Side-chain swaps in a minibinder against an Acinetobacter monooxygenase

The target was antibiotic biosynthesis monooxygenase from Acinetobacter.

Target sequence: MRYVVIFKAIINEFDQEYNEMATKLRDRALLKFNCQKFESFCVDKNEIALSYWNNLEDIKAWHYDTEHQIAQQLGKEK

Starting binder: VSTIARNSARARRLLPIVDRIFARIREREGKAPRPGEQLTVPLDEGDGADLAELSDDDLRELRDFLN

Predicted structure:
């Protein structure tokens, strides 16, 4: 493992839709984008995730895919 | 006992480190704080390509914590 990506967000509200998307994005990283390990933590209202990778190009690909997945979830284009 | 305590203890040590680094990035760029930020940190010292533009001290602190 050569790189770690550190993600931090503030969780104002637990909801099922957020948790389902978070699980989906984690599973895609591990299964489709060669993420080697994925850890997540909650401290009070903070979510911190650590993901471990072997190269930068896989990280960039996953980031782009994540933006696309979130956009599809939010926007039925009307 | 172990899962919740591990998450609490490790995350409590990690959170202030990450907060300090993201605050420094926002200060340098003059942007308002935004939740949901990411940064990529090399684990190996000599193989840093295009890293997040952090100071060497910040990077060393993160690497020390992660090791």
């Amino acid at each position: 493992m050569r790189y770690v990506v550190i993600f931090k967000a503030i969780i104002n509200e637990f909801d099922q839709e957020y948790n389902e998307m978070a699980t989906k994005l984690r599973d895609r990283a591990l299964l489709k984008f060669n993420c080697q390990k994925f850890e997540s933590f909650c401290v009070d209202k903070n979510e911190i995730a650590l993901s471990y990778w072997n190269n930068l190009e896989d990280i960039k690909a996953w980031h782009y895919d994540t933006e696309h997945q979130i956009a599809q979830q939010l926007g039925k284009e009307k | 006992v172990s899962t919740i305590a591990r998450n609490s203890a490790r995350a409590r040590r990690l959170l202030p480190i990450v907060d300090r680094i993201f605050a420094r990035i926002r200060e340098r760029e003059g942007k308002a704080p935004r939740p949901g930020e990411q940064l990529t940190v090399p684990l190996d010292e000599g193989d840093g390509a295009d890293l997040a533009e952090l100071s060497d001290d910040d990077l060393r602190e993160l690497r020390d914590f992660l090791n």

All structures and binding effects here were predicted from modelled interfaces, and none was measured.

The first round was Q38M, on the binder's strand, where the glutamine lay against target V5 and F7. Relative to the start, the predicted interaction was neither stronger nor weaker. Methionine kept both neighbors and reached target H63, so a flexible side chain of similar length apparently served equally well. The start remained the running best.

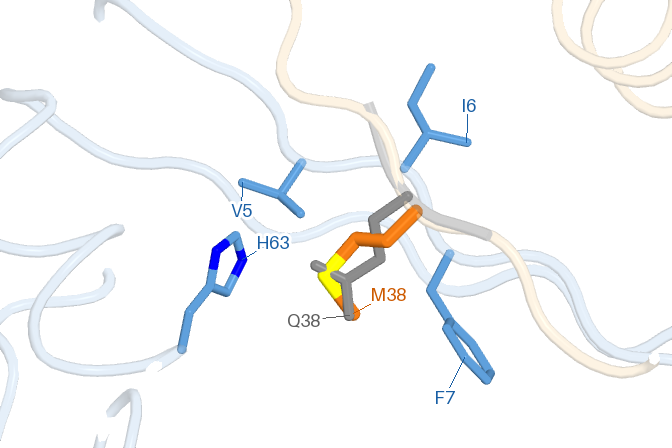
Q38M, with the old side chain gray, the new one orange, and target V5, I6, F7 and H63 blue. Only one of the repeated predictions is pictured each time, with dashes for its possible hydrogen bonds; the description keeps to bonds found in a majority of the models.

Next came L14R+D47E+L62Q. On the binder's helices, L14 rested on target I48 and L50, and L62 on target I6, while loop residue D47 formed a salt bridge with target R2. This combination greatly worsened predicted binding and left no reliable pose. Putting charged and polar groups against aliphatic surfaces seemed a likelier cause than lengthening an acid, though the swaps were not separated.

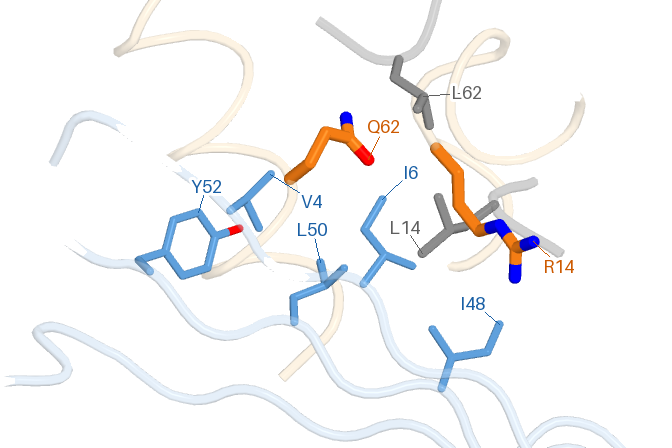
L14R and L62Q, laid onto the earlier design's pose, near target V4, I6, I48, L50 and Y52.

In N7W+V41T, the binder's loop asparagine had touched target F41, and its strand valine had paired backbone to backbone with target V4. With these in place, the target was predicted to be engaged far worse, and the binder could not be placed with confidence. Tryptophan may have been too bulky, or threonine's hydroxyl unwelcome beside a hydrophobic strand.

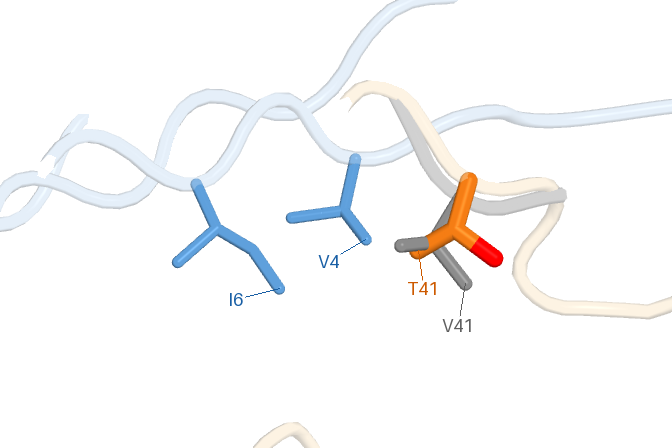
V41T beside target V4 and I6.

V18M+T40L+P42W changed a helix residue lying on target I6 and K8, and two strand residues: T40, against target Y3 and V5, and P42, against Y3. Relative to the running best, the computed interaction was far weaker, with no dependable pose. All three swaps added bulk, which may have crowded the paired strands.

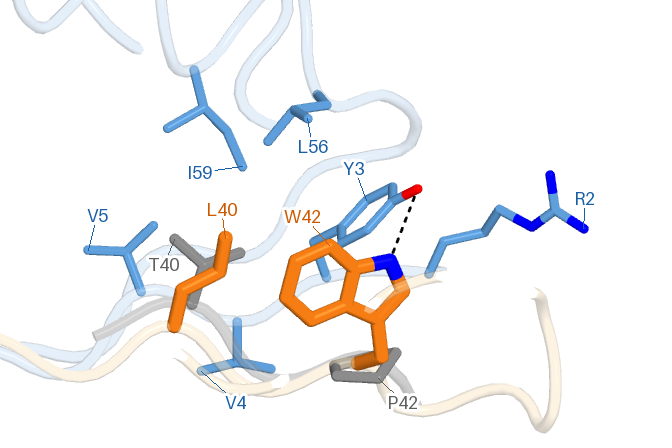
T40L and P42W with target R2, Y3, V4, V5, L56 and I59.

P42W was then tried alone, replacing the proline against target Y3. It worsened predicted binding, though less than the triple swap had. Tryptophan still touched Y3, but binder E37 lost its backbone hydrogen bond to target K8, at the other end of the strand. The large ring may have disturbed the strand pairing, which a few new contacts elsewhere did not repay.

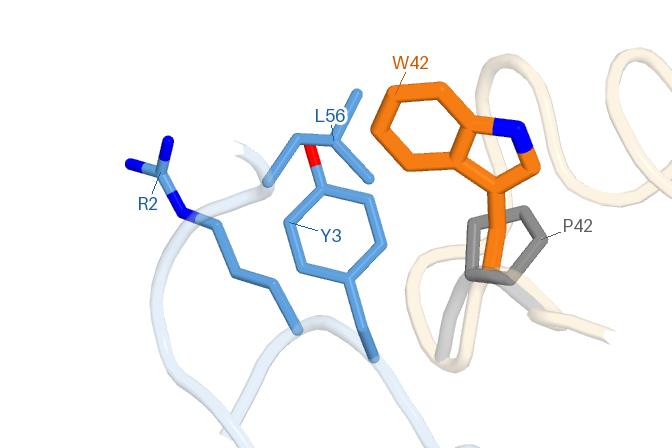
P42W beside target R2, Y3 and L56.

I4R+A5E altered two residues in the binder's N-terminal loop, neither in steady contact with the target. With them, the target was predicted to be engaged better than by the running best. R4 lay against target F14, S40 and C42, hydrogen-bonded to N19 and formed a salt bridge with E47. Binder E5 touched target F41 and made backbone hydrogen bonds with S40 and C42, while binder N7 left F41 to bond with the backbone of target C42 and D44. An idle loop had become a second anchor, which probably explained the gain. Both swaps were carried forward.

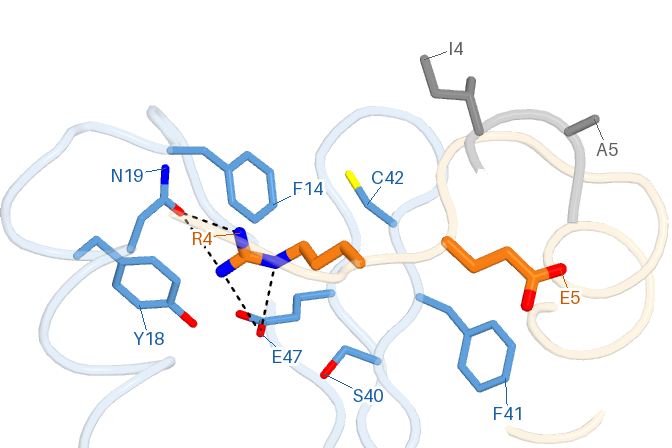
I4R and A5E, with the old binder laid onto the new pose, among target F14, Y18, N19, S40, F41, C42 and E47.

G48E replaced a binder loop glycine that had no lasting target contact. Relative to the running best, the modelled interaction was about as strong. The glutamate found no partner either, presumably being too far from the target to matter, and was not kept.

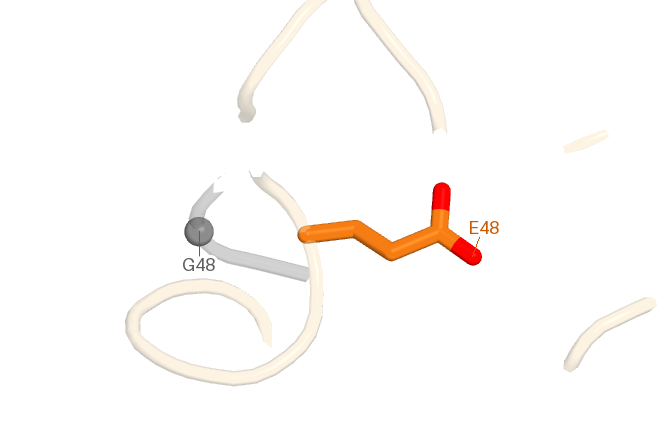
G48E, with no target residue close enough to be drawn.

F22M+L62V changed two helix residues that shared target I6, with F22 also lying along target K8. The pair worsened predicted binding. Methionine held only K8, valine merely grazed I6, and binder V18 slipped off target I48. Smaller side chains probably left this hydrophobic patch underfilled.

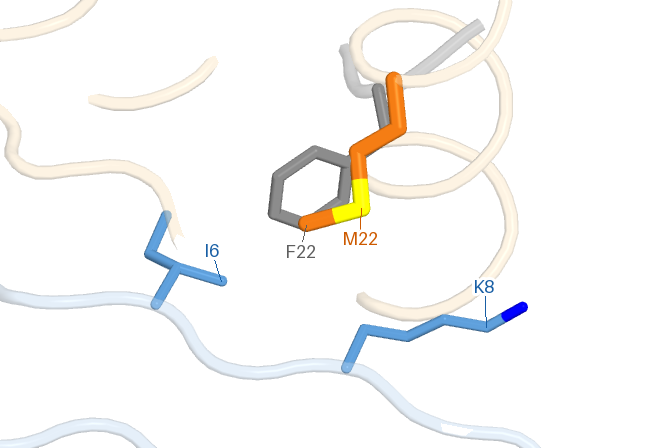
F22M with target I6 and K8.

R4E+R12Q+L51A replaced the arginine paired with target E47, a helix arginine resting on target V43, and a loop leucine against target Y3 and L56. With these in place, the target was predicted to be engaged worse. Binder E4 and A51 made no steady contacts, Q12 hardly reached V43, and E5 lost its hold on target S40, F41 and C42. Repulsion between the new glutamate and target E47 may have released the loop, although the other swaps could have contributed.

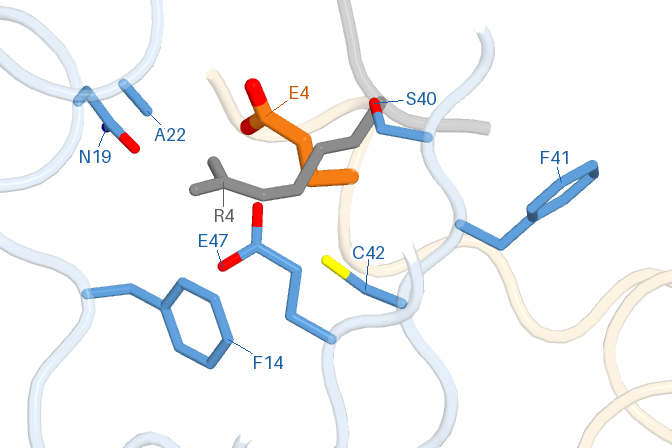
R4E among target F14, N19, A22, S40, F41, C42 and E47.

L39K changed a strand residue whose backbone was hydrogen-bonded to target I6. Relative to the running best, it made the predicted interaction weaker. The backbone bond survived, but binder D47 lost its salt bridge to target R2. The contacts did not explain this well; a charge may simply have been uncomfortable so near the hydrophobic patch at I6.

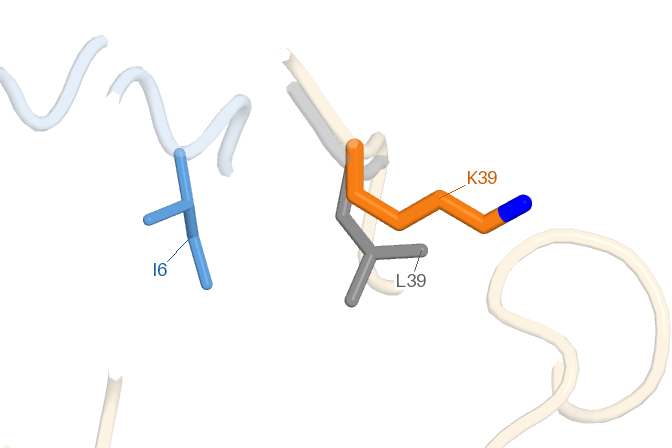
L39K beside target I6.

N7F+V18A+L39E changed that same leucine, the asparagine bonded to target C42 and D44, and the valine lying on target I6, K8 and I48. The set greatly worsened predicted binding, and no trustworthy pose emerged. It removed a hydrogen-bonding side chain, shrank a hydrophobic one and again put charge near I6, any of which could have hurt.

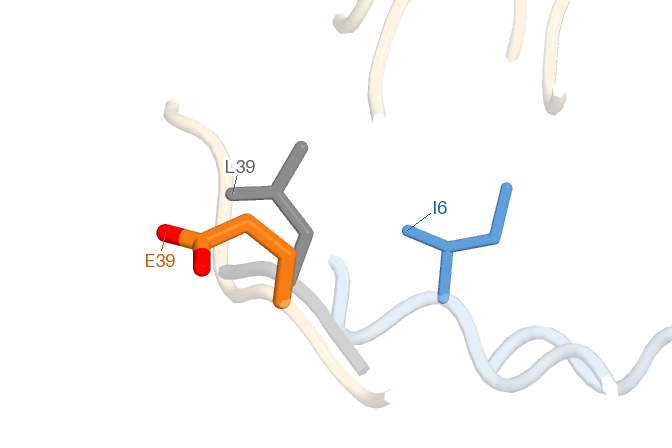
L39E beside target I6.

In V1Q+G36A+L51V, binder V1 had only brushed target T23, and G36, on the strand, had skimmed target K8 and A9. L51 had rested on target Y3 and L56. With these swaps, the target was predicted to be engaged better. Q1 hydrogen-bonded to T23 and A36 settled against target F7 and A9, while V51 had no steady contact. The added methyl group and hydrogen bond plausibly outweighed that loss, though neither was tested alone. All three swaps joined the running best.

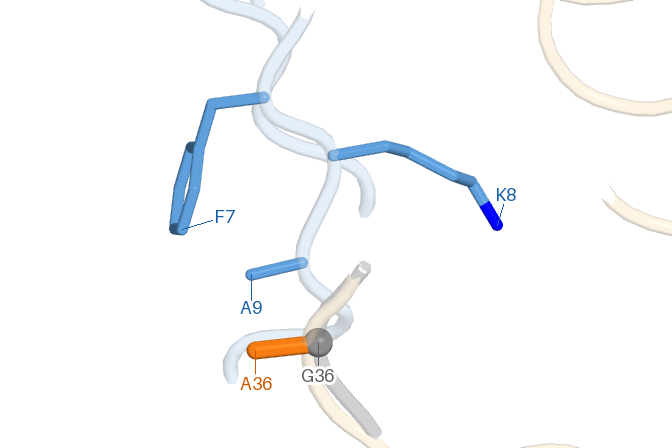
G36A with target F7, K8 and A9.

N7S+L14N+F22L replaced the asparagine bonded to target C42 and D44, the leucine against target F41, I48 and L50, and the phenylalanine on target I6 and K8. Relative to the running best, the computed interaction was far weaker, and the pose became uncertain. As with L14R, a polar group faced a hydrophobic surface, a reasonable suspect, although position 14 was never changed alone.

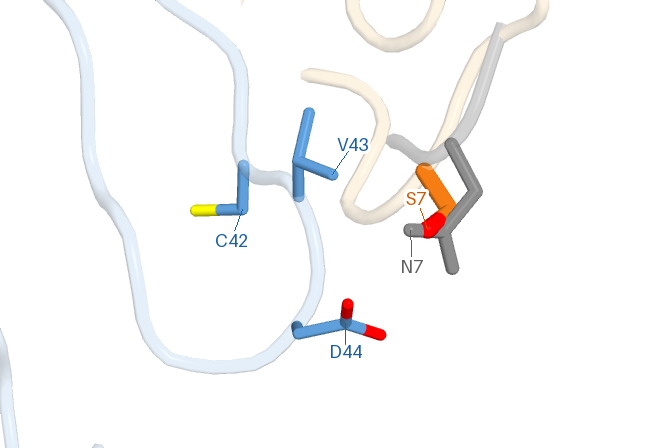
N7S near target C42, V43 and D44.

N7H+L15F+F22L revisited positions 7 and 22 and changed the helix leucine lying on target V43, N46 and I48. It worsened predicted binding. F15 kept those neighbors and added target E47, but L22 lost target I6, and H7 traded its hydrogen bonds for contact with target F41. Binder R4 also let go of target F14, N19 and S40. A looser loop and poorer cover of I6 probably shared the cost.

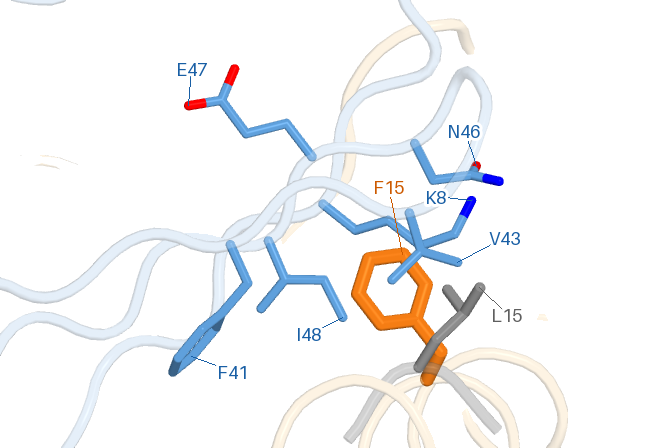
L15F among target K8, F41, V43, N46, E47 and I48.

R4V+D19N+Q38V removed the arginine's network around target N19 and E47, a helix aspartate's salt bridge with target K8, and the glutamine lying on target F7 and H63. With these in place, the target was predicted to be engaged about as well as before. Binder V4 rested on target S40 and F41, binder N19 hydrogen-bonded to K8, and V38 made only glancing contacts. Neither salt bridge therefore seemed essential, and a neutral residue could apparently hold position 4. The running best was unchanged.

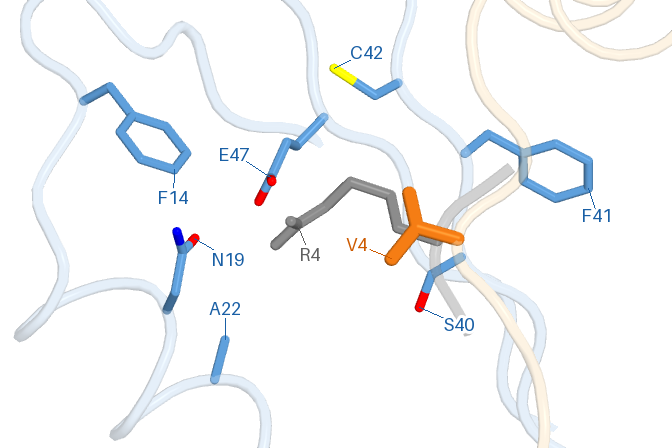
R4V among target F14, N19, A22, S40, F41, C42 and E47.

P42N replaced the strand proline resting on target Y3. Relative to the running best, it made the predicted interaction far stronger. Asparagine still touched Y3, while binder L39 and V41 now packed against target I6 and V4, and binder D44 formed a salt bridge with target R2. Binder L43 gave up target M1 and Y3. Proline fits strands poorly, so its removal may have let the pairing settle. Since tryptophan had done harm here, the replacement apparently also had to be compact or polar. The swap was kept.

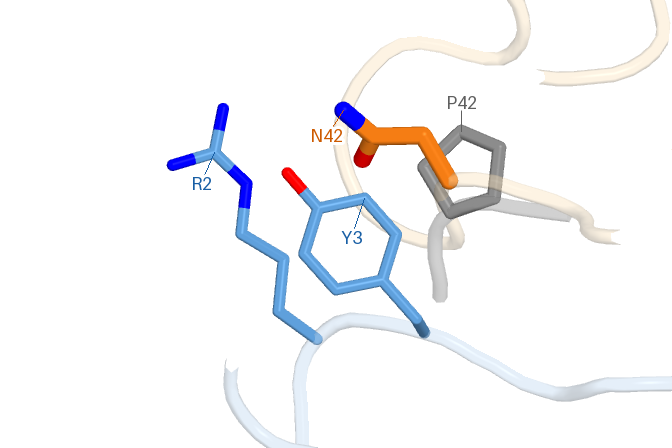
P42N beside target R2 and Y3.

That design, V1Q+I4R+A5E+G36A+P42N+L51V, was the best overall, with a confidently modelled interface and far better predicted binding than the start.

Final binder: QSTRERNSARARRLLPIVDRIFARIREREGKAPRPAEQLTVNLDEGDGADVAELSDDDLRELRDFLN

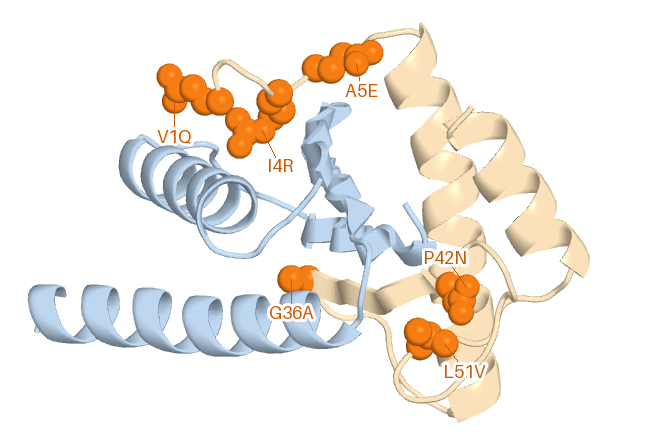
The whole final complex, with the target pale blue, the binder pale orange, and side chains that differ from the start as orange spheres.

For this target, the predictions favored a binder strand, roughly positions 35 to 43, paired by its backbone with target R2 through I10. The clearest single preference was asparagine at binder 42, over proline or tryptophan. Alanine at 36 belonged to an improved design, 38 tolerated several side chains, and 39 did better with leucine than with a charge. Beside the strand, the predictions favored full hydrophobic cover of target I6, F41, I48 and L50 by binder L14, V18, F22 and L62. Designs that shrank these or made them polar fared worse, though always with several swaps at once.

The predictions also favored an N-terminal loop bonded to the backbone of target S40, C42 and D44, with glutamate at binder 5, asparagine at 7, and arginine or valine at 4. At the rim, the best design offered acids to target R2, K8 and K60, though at least the K8 salt bridge looked dispensable. The changes to avoid, on these predictions, were extra bulk at binder 42, charge in the hydrophobic patch, and probably an acid facing target E47.